Client: What is the target, and where is the site?

Consultant: It is a universal stress protein from Actinomycetota, possibly a single domain. The site spans a loop, a strand and the helix following that strand.

Client: The target sequence is: MAAQPKNIIVGFDGSQGAQRALHAAAHLIGYGSTLTVVSVDPNGVRTEPDVLAEARAWLLERLVTASYVRRAGDAANELVTVATELGADLLVVGRRSEDGEPAPGSVSAEVVRRAACNVLVVG

My starting nanobody, numbered sequentially along the chain, is: EVQLVESGGGLVQAGGSLGLSCSASGLIFSTSSMGWYRQAPGKQREFVARISFLGITNYADTVKGRFTISRDNAKNTVYLQMNSLKPEDTAVYYCSSQDLNFEEYWGQGTLVTVSS

In silico complex, binder last:
């Protein structure tokens, strides 16, 4: 049986796809696992309110401890960078619920192409 | 107490260059991700550049090819070299840091004015 992921990163932008990704990531946590929730501010602009507050509230209700990282810039670049920085085992991202395949150039497609770790795309 | 102190701001003509530096204290610099943001009057603070503790750099599209971020761990200093400056680059530039616990720290900012 494959080893349980120890260091899990999930991208979160508050969308329905990101919520499904967050929920999936929370279910994968086991003893000794860490979860890091990463948001990337769109267009490089720091906006309010911080979408991580939503993720924080959801995980708190379920007694899940996580780290929260707010970045800005290109979402795929920043997610891959954080995964590299933390030595992630698994990077979890969502996609739009409309089809089964990531669109070319989408965040999920770029992350799958570029990440050095396993990627779970949650539909 | 974490302190980030920017320097090097000033008035420069369009097409010119300017180097910013940010000295950090009260943190473990070698494991901190360092960055620069900027804020023009009446606008929201926006990302400029970041350099991770592993040396990975990321730039805003508006500055790619013109700005370079670098770090000197021996001096606890991060730099922003700004070339081919445009009036649109006029802003207060803020140094930022993020430690291994993902705590963010900010400097007080340094003003860069690019005259046309």
């Amino acid at each position: 049986m494959a080893a349980q992921p120890k260091n899990i990163i999930v991208g979160f932008d508050g969308s329905q796809g990101a919520q499904r990704a967050l929920h999936a990531a929370a279910h994968l946590i086991g003893y000794g696992s860490t979860l890091t929730v990463v948001s990337v501010d769109p267009n490089g602009v720091r906006t309010e309110p911080d979408v991580l507050a939503e993720a924080r509230a959801w995980l708190l209700e379920r007694l899940v401890t996580a780290s929260y990282v707010r970045r800005a810039g290109d979402a795929a670049n920043e997610l891959v960078t954080v995964a590299t920085e933390l030595g992630a085992d698994l990077l979890v991202v969502g996609r739009r619920s409309e089809d089964g395949e990531p669109a070319p150039g989408s965040v999920s497609a770029e992350v799958v192409r570029r990440a050095a770790c396993n990627v779970l795309v949650v539909g | 107490e974490v302190q980030l102190v920017e320097s090097g701001g000033g008035l420069v003509q369009a097409g010119g260059s300017l180097g910013l530096s940010c000295s950090a204290s009260g943190l473990i610099f070698s494991t901190s991700s360092m960055g620069w943001y900027r804020q023009a009057p009446g606008k929201q603070r926006e990302f400029v550049a970041r350099i991770s503790f592993l040396g990975i750099t990321n730039y805003a599209d508006t500055v790619k090819g013109r700005f370079t971020i670098s770090r000197d761990n021996a001096k606890n200093t991060v730099y922003l070299q700004m070339n081919s400056l445009k009036p649109e680059d006029t802003a207060v530039y803020y140094c930022s840091s993020q430690d291994l616990n993902f705590e963010e720290y900010w400097g007080q900012g340094t003003l860069v004015t690019v005259s046309s």

Consultant: All structures and binding outcomes here are computed, not measured. Each candidate is compared with the template, the best design so far.

Client: What about binder phenylalanine 53 to leucine, with aspartate 99 to asparagine?

Consultant: Predicted binding is reduced. Phe53 in CDR2 rests against target Glu85, while Asp99 in CDR3 has no steady contact. The candidate has no reliable pose, leaving the cause unclear.

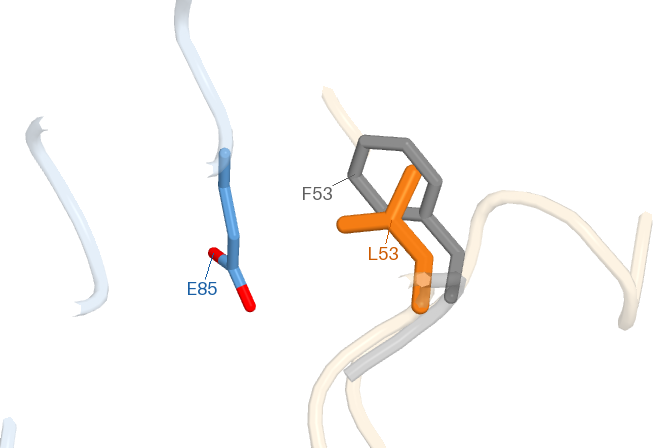
Phenylalanine 53 to leucine near target Glu85, with the old side chain gray, the new one orange and target residues blue. These views use one predicted model apiece and draw its polar contacts as dashes; the text counts only contacts that most of the models share.

Client: Phenylalanine 53 to arginine, with phenylalanine 102 to glycine?

Consultant: This ranks better and becomes the template. Arg53 keeps the packing on target Glu85 and adds hydrogen bonding, including to its backbone. Phe102 lies against target Thr36, Ser67, Val69 and Leu86, whereas glycine only grazes Tyr68 and Val69. The new bonding may outweigh the lost packing, or CDR3 may fit better without the ring.

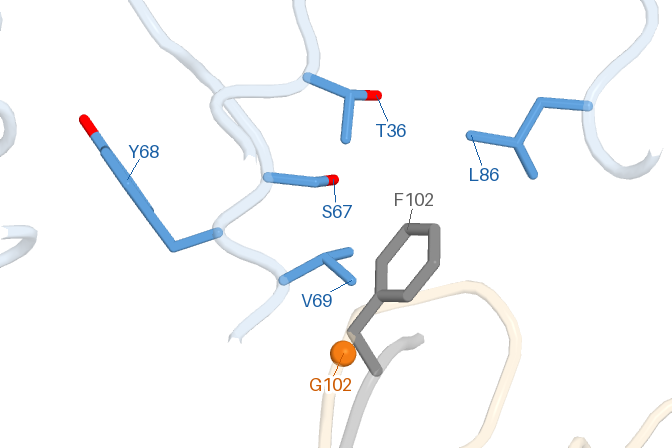
Phenylalanine 102 to glycine, with target Thr36, Ser67, Tyr68, Val69 and Leu86.

Client: Arginine 53 to leucine, with glycine 102 back to phenylalanine?

Consultant: Predicted binding is sharply reduced, and no pose is dependable. This amounts to the starting design with Leu53, whose side chain cannot hydrogen bond to target Glu85.

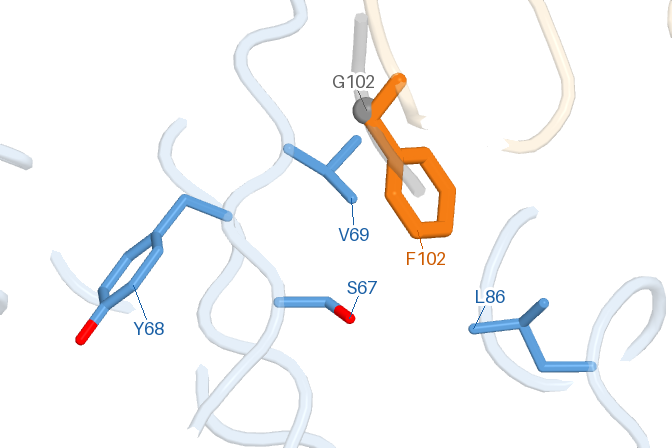
Glycine 102 to phenylalanine, with target Ser67, Tyr68, Val69 and Leu86.

Client: Arginine 53 to leucine, with asparagine 101 to glycine?

Consultant: That is a large predicted loss. Leu53 still packs on target Glu85, but the hydrogen bonding disappears, and binder Ile56 loses target Thr84. Position 101 brushes target Ser67 and Tyr68 either way, so the missing bonding is the likelier cause.

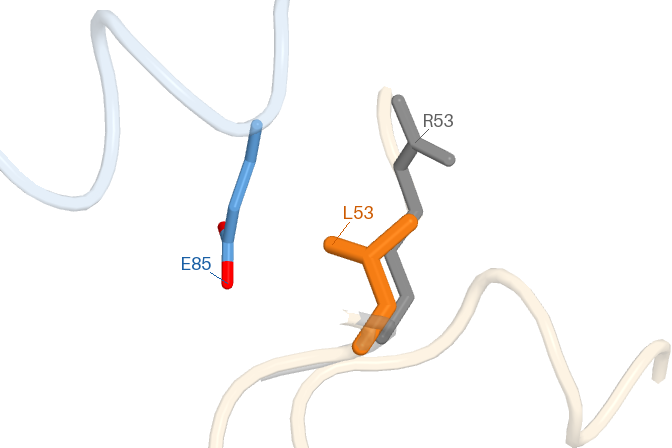
Arginine 53 to leucine beside target Glu85.

Client: Arginine 50 to histidine, leucine 54 to arginine and asparagine 58 to lysine?

Consultant: These CDR2 edits rank far worse. In the template, Arg50 forms a salt bridge with target Glu78, Leu54 packs on Thr84 and Glu85, and Asn58 hydrogen bonds to Glu78 and Thr81. No clear pose emerges, perhaps because so much of the grip on the helix changes.

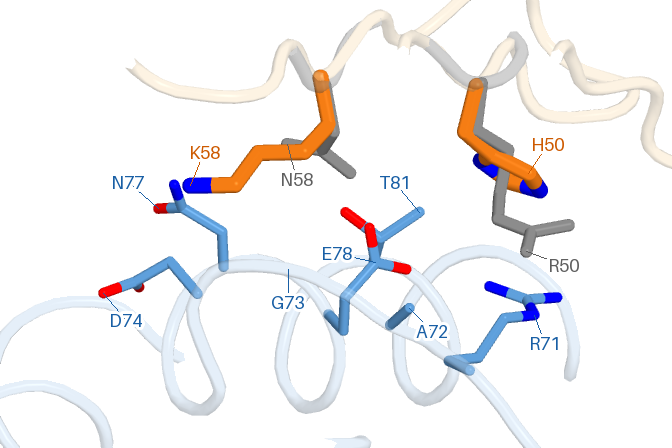
Asparagine 58 to lysine and arginine 50 to histidine, overlaid on the template's pose near target Arg71, Asn77, Glu78 and Thr81.

Client: Arginine 53 to histidine, with leucine 100 to methionine?

Consultant: The pair is predicted to weaken binding greatly, and the pose is uncertain. Histidine may be too short to reach the backbone of target Glu85 as arginine does. Binder Leu100 only skims target Leu86, though its edit could contribute.

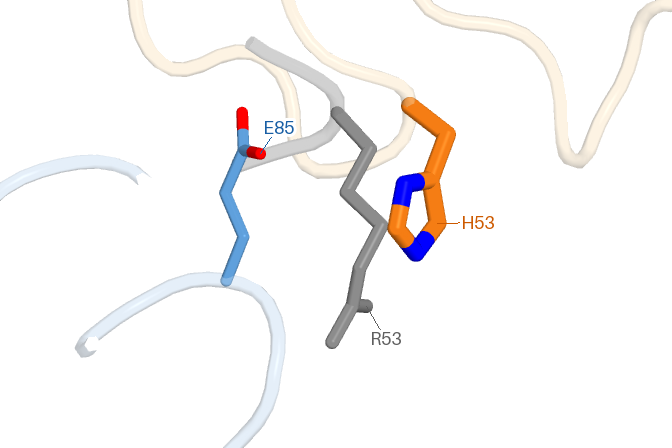
Arginine 53 to histidine beside target Glu85.

Client: Glycine 55 to aspartate, threonine 57 to lysine and aspartate 99 to asparagine?

Consultant: Predicted binding is improved, making this the template. None of these positions steadily touches the target before or after, although binder Leu100 now packs on target Leu86. The loops may settle differently, but the contacts single out no edit.

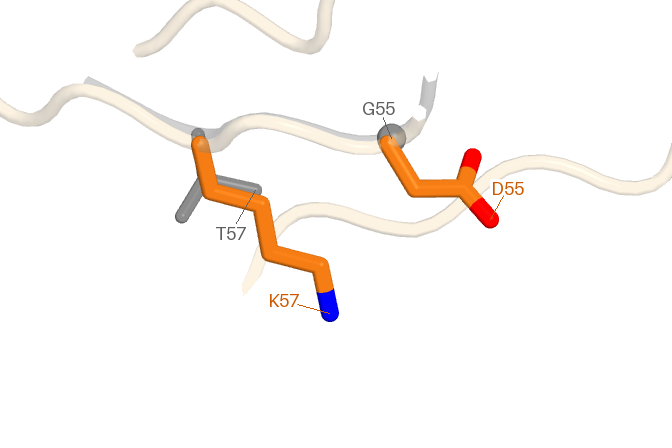
Glycine 55 to aspartate and threonine 57 to lysine, with no target residue close enough to draw.

Client: Arginine 50 to leucine, with arginine 53 to isoleucine?

Consultant: It ranks far worse and lacks a trustworthy pose. Hydrocarbon side chains can supply neither Arg50's salt bridge to target Glu78 nor Arg53's hydrogen bond to the Glu85 backbone.

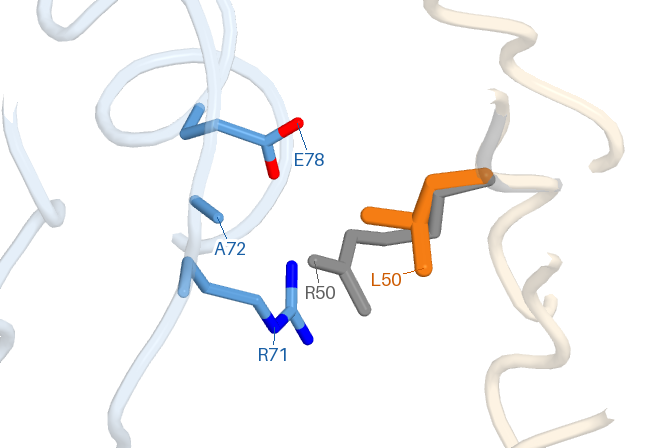
Arginine 50 to leucine, overlaid on the template's pose near target Arg71, Ala72 and Glu78.

Client: Arginine 50 to glycine, with arginine 53 to tyrosine?

Consultant: Predicted binding is greatly reduced, with placement unresolved. Glycine leaves nothing to pair with target Glu78 or lie against Arg71, and tyrosine's rigid ring may not copy arginine's approach to Glu85.

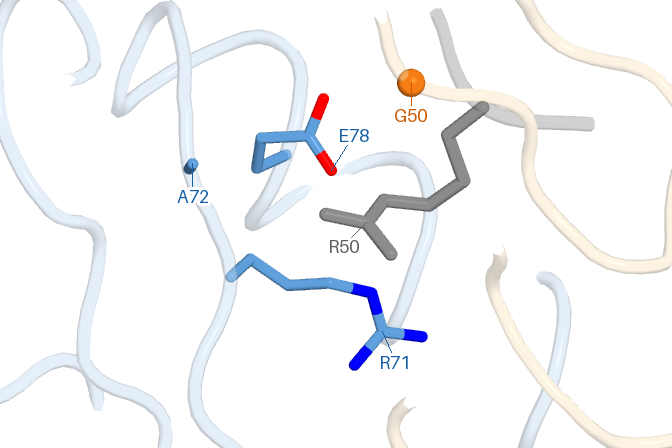
Arginine 50 to glycine, with target Arg71, Ala72 and Glu78.

Client: Arginine 50 to leucine, leucine 100 to isoleucine and glycine 102 to arginine?

Consultant: The predicted loss is large, and no pose is convincing. Position 50 gives up the charge that pairs with target Glu78. Isoleucine's branching could disturb the packing on target Leu86, and Arg102 might crowd the strand.

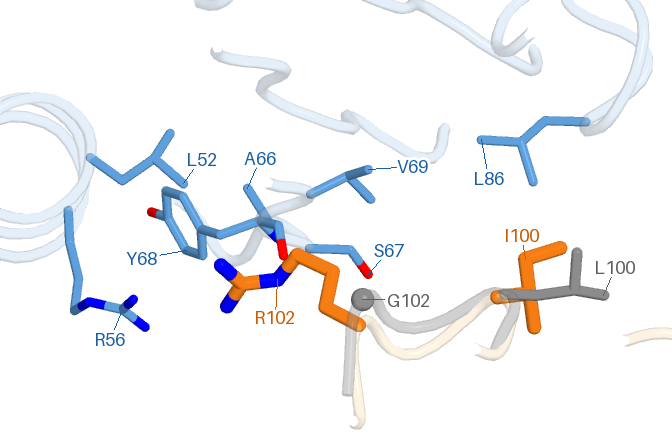
Glycine 102 to arginine and leucine 100 to isoleucine, overlaid on the template's pose near target Ser67, Tyr68, Val69 and Leu86.

Client: Serine 52 to glycine, with asparagine 101 to isoleucine?

Consultant: This is predicted to boost binding and becomes the template. Ser52 packs on target Glu85, while glycine hardly meets it. Ile101 adds a light touch on target Val69 to those on Ser67 and Tyr68. Binder Asn58 gains a hydrogen bond to target Asn77, and binder Phe47 loses Gly73. That suggests a small reseating, which either edit could cause.

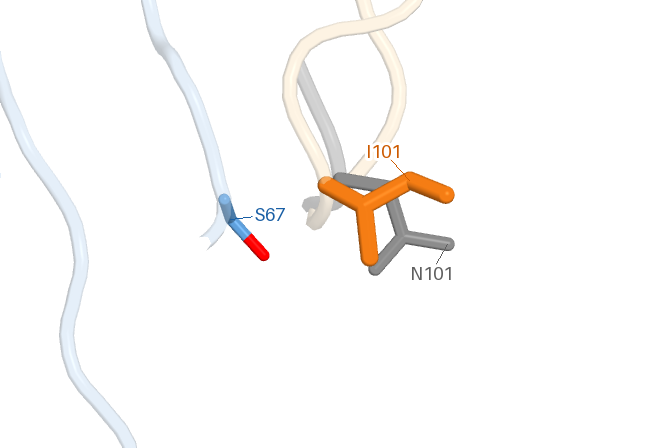
Asparagine 101 to isoleucine beside target Ser67.

Client: Glycine 52 to alanine, with glutamate 104 to asparagine?

Consultant: They are predicted to diminish binding substantially. Ala52 packs on target Glu85, but neutral Asn104 loses the salt bridge to target Arg46. Binder Trp106 also leaves Arg46, and the Leu54 contact with target Thr84 and the Asn58 bond to Asn77 vanish. New contacts with target Ala72 and Gly73 apparently do not compensate.

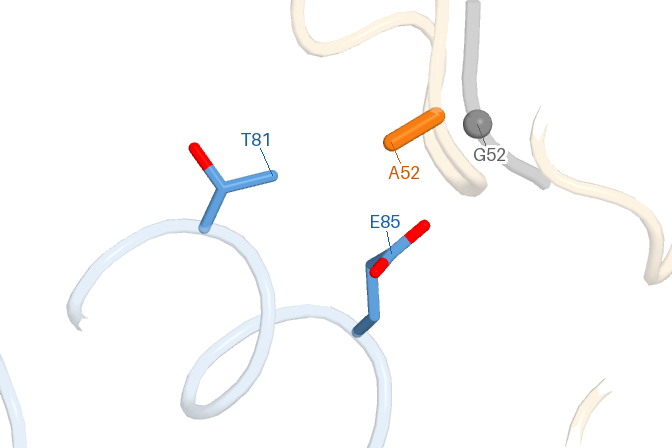
Glycine 52 to alanine, with target Thr81 and Glu85.

Client: Arginine 50 to alanine, glycine 102 to valine and glutamate 104 to threonine?

Consultant: This ranks far worse, without a settled pose. The binder loses the charges that pair with target Glu78 and Arg46, plausibly loosening both sides of the site, while valine adds bulk near the strand.

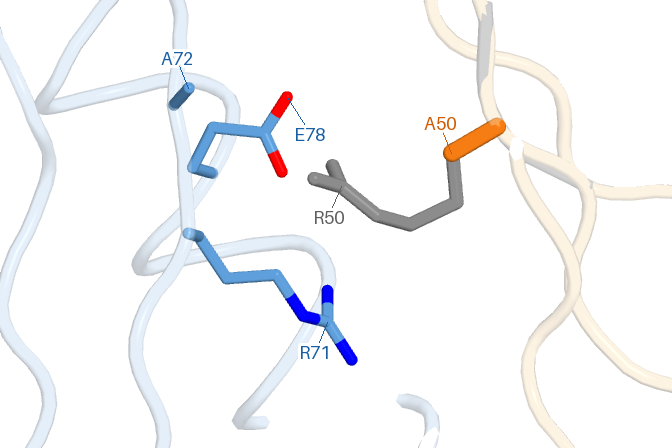
Arginine 50 to alanine, overlaid on the template's pose near target Arg71, Ala72 and Glu78.

Client: Isoleucine 56 to valine, glycine 102 to serine and glutamate 104 to aspartate?

Consultant: Despite the similar chemistry, the predicted loss is large and the pose doubtful. Valine may cover target Thr81 and Thr84 less well, aspartate may fall short of Arg46, and serine could restrict the loop.

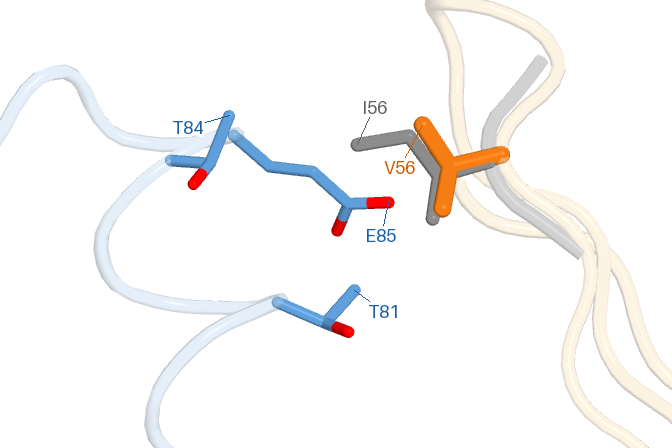
Isoleucine 56 to valine, overlaid on the template's pose near target Thr81, Thr84 and Glu85.

Client: Isoleucine 56 to leucine, glutamine 98 to arginine and glycine 102 to aspartate?

Consultant: Predicted binding is heavily reduced, with no credible pose. Binder Gln98 hydrogen bonds to target Arg71 and the Arg70 backbone, where another positive charge might be repelled. The other edits could upset the fit against the helix threonines and the strand.

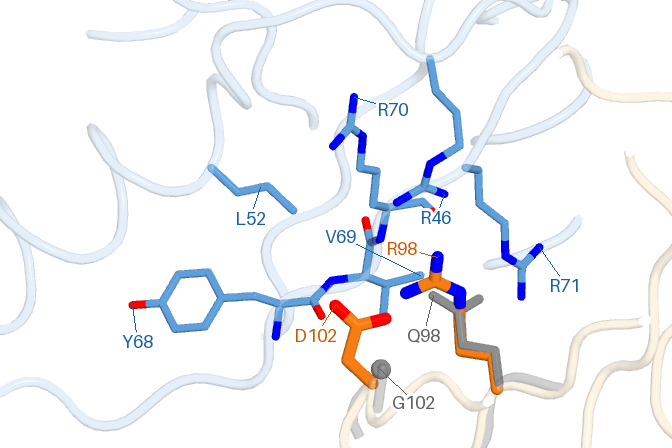
Glutamine 98 to arginine and glycine 102 to aspartate, overlaid on the template's pose near target Tyr68, Val69, Arg70 and Arg71.

Client: Arginine 50 to glutamine, with isoleucine 101 to phenylalanine?

Consultant: These are predicted to weaken binding markedly, and placement is unreliable. Glutamine removes the like charge near target Arg71, but also the salt bridge to Glu78. Phenylalanine adds bulk where Ile101 only brushes the strand.

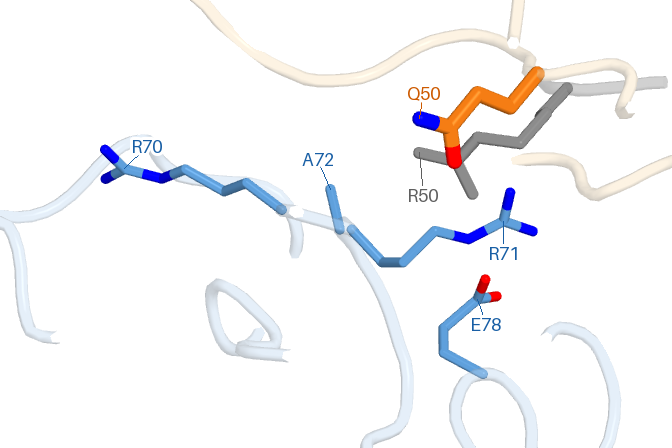
Arginine 50 to glutamine, with target Arg70, Arg71, Ala72 and Glu78.

Client: Arginine 50 to histidine, leucine 54 to isoleucine and isoleucine 101 to valine?

Consultant: It ranks far worse, with no firm pose. Shorter and mostly neutral, histidine is probably a poor partner for target Glu78. The other edits may alter contact with target Thr84 and the strand.

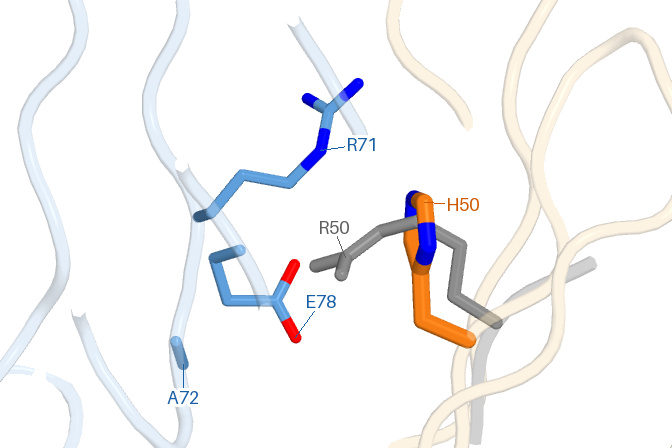
Arginine 50 to histidine, with target Arg71, Ala72 and Glu78.

Client: Which design is best overall?

Consultant: The template carrying Gly52, Arg53, Asp55, Lys57, Asn99, Ile101 and Gly102. It ranks far better than the start and has a confidently predicted interface. Its sequence is: EVQLVESGGGLVQAGGSLGLSCSASGLIFSTSSMGWYRQAPGKQREFVARIGRLDIKNYADTVKGRFTISRDNAKNTVYLQMNSLKPEDTAVYYCSSQNLIGEEYWGQGTLVTVSS

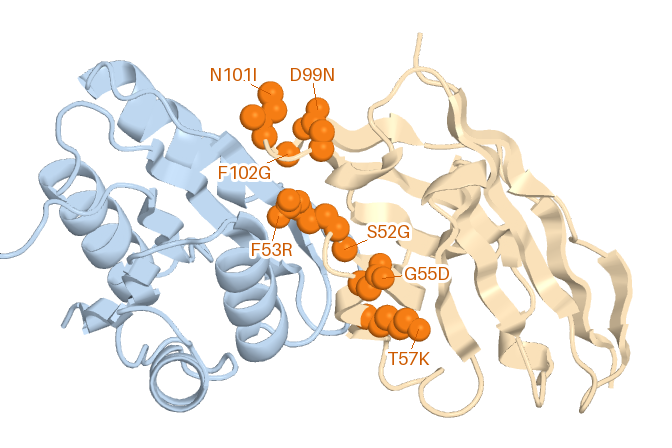
The final complex, with the target pale blue, the binder pale orange and side chains differing from the start as orange spheres.

Client: So what does this target want from a binder?

Consultant: Along the helix, the predictions favor long, positive Arg50 for target Glu78 and Arg53 for the Glu85 backbone. Hydrophobic Leu54 and Ile56 cover target Thr84, with Ile56 also on Thr81, and Asn58's amide bonds to target Asn77, Glu78 and Thr81.

On the strand, they favor neutral, polar Gln98 for target Arg70 and Arg71. At the loop, acidic Glu104 pairs with target Arg46, which also meets the framework's aromatic Tyr37 and Trp106. Binder Arg45 and Phe47 add backbone bonds to that loop.

The predictions argue against replacing Arg50 or Arg53, shortening or neutralizing Glu104, and enlarging Gly52 or Gly102. Because the edits come in combinations, each position's individual role remains an inference.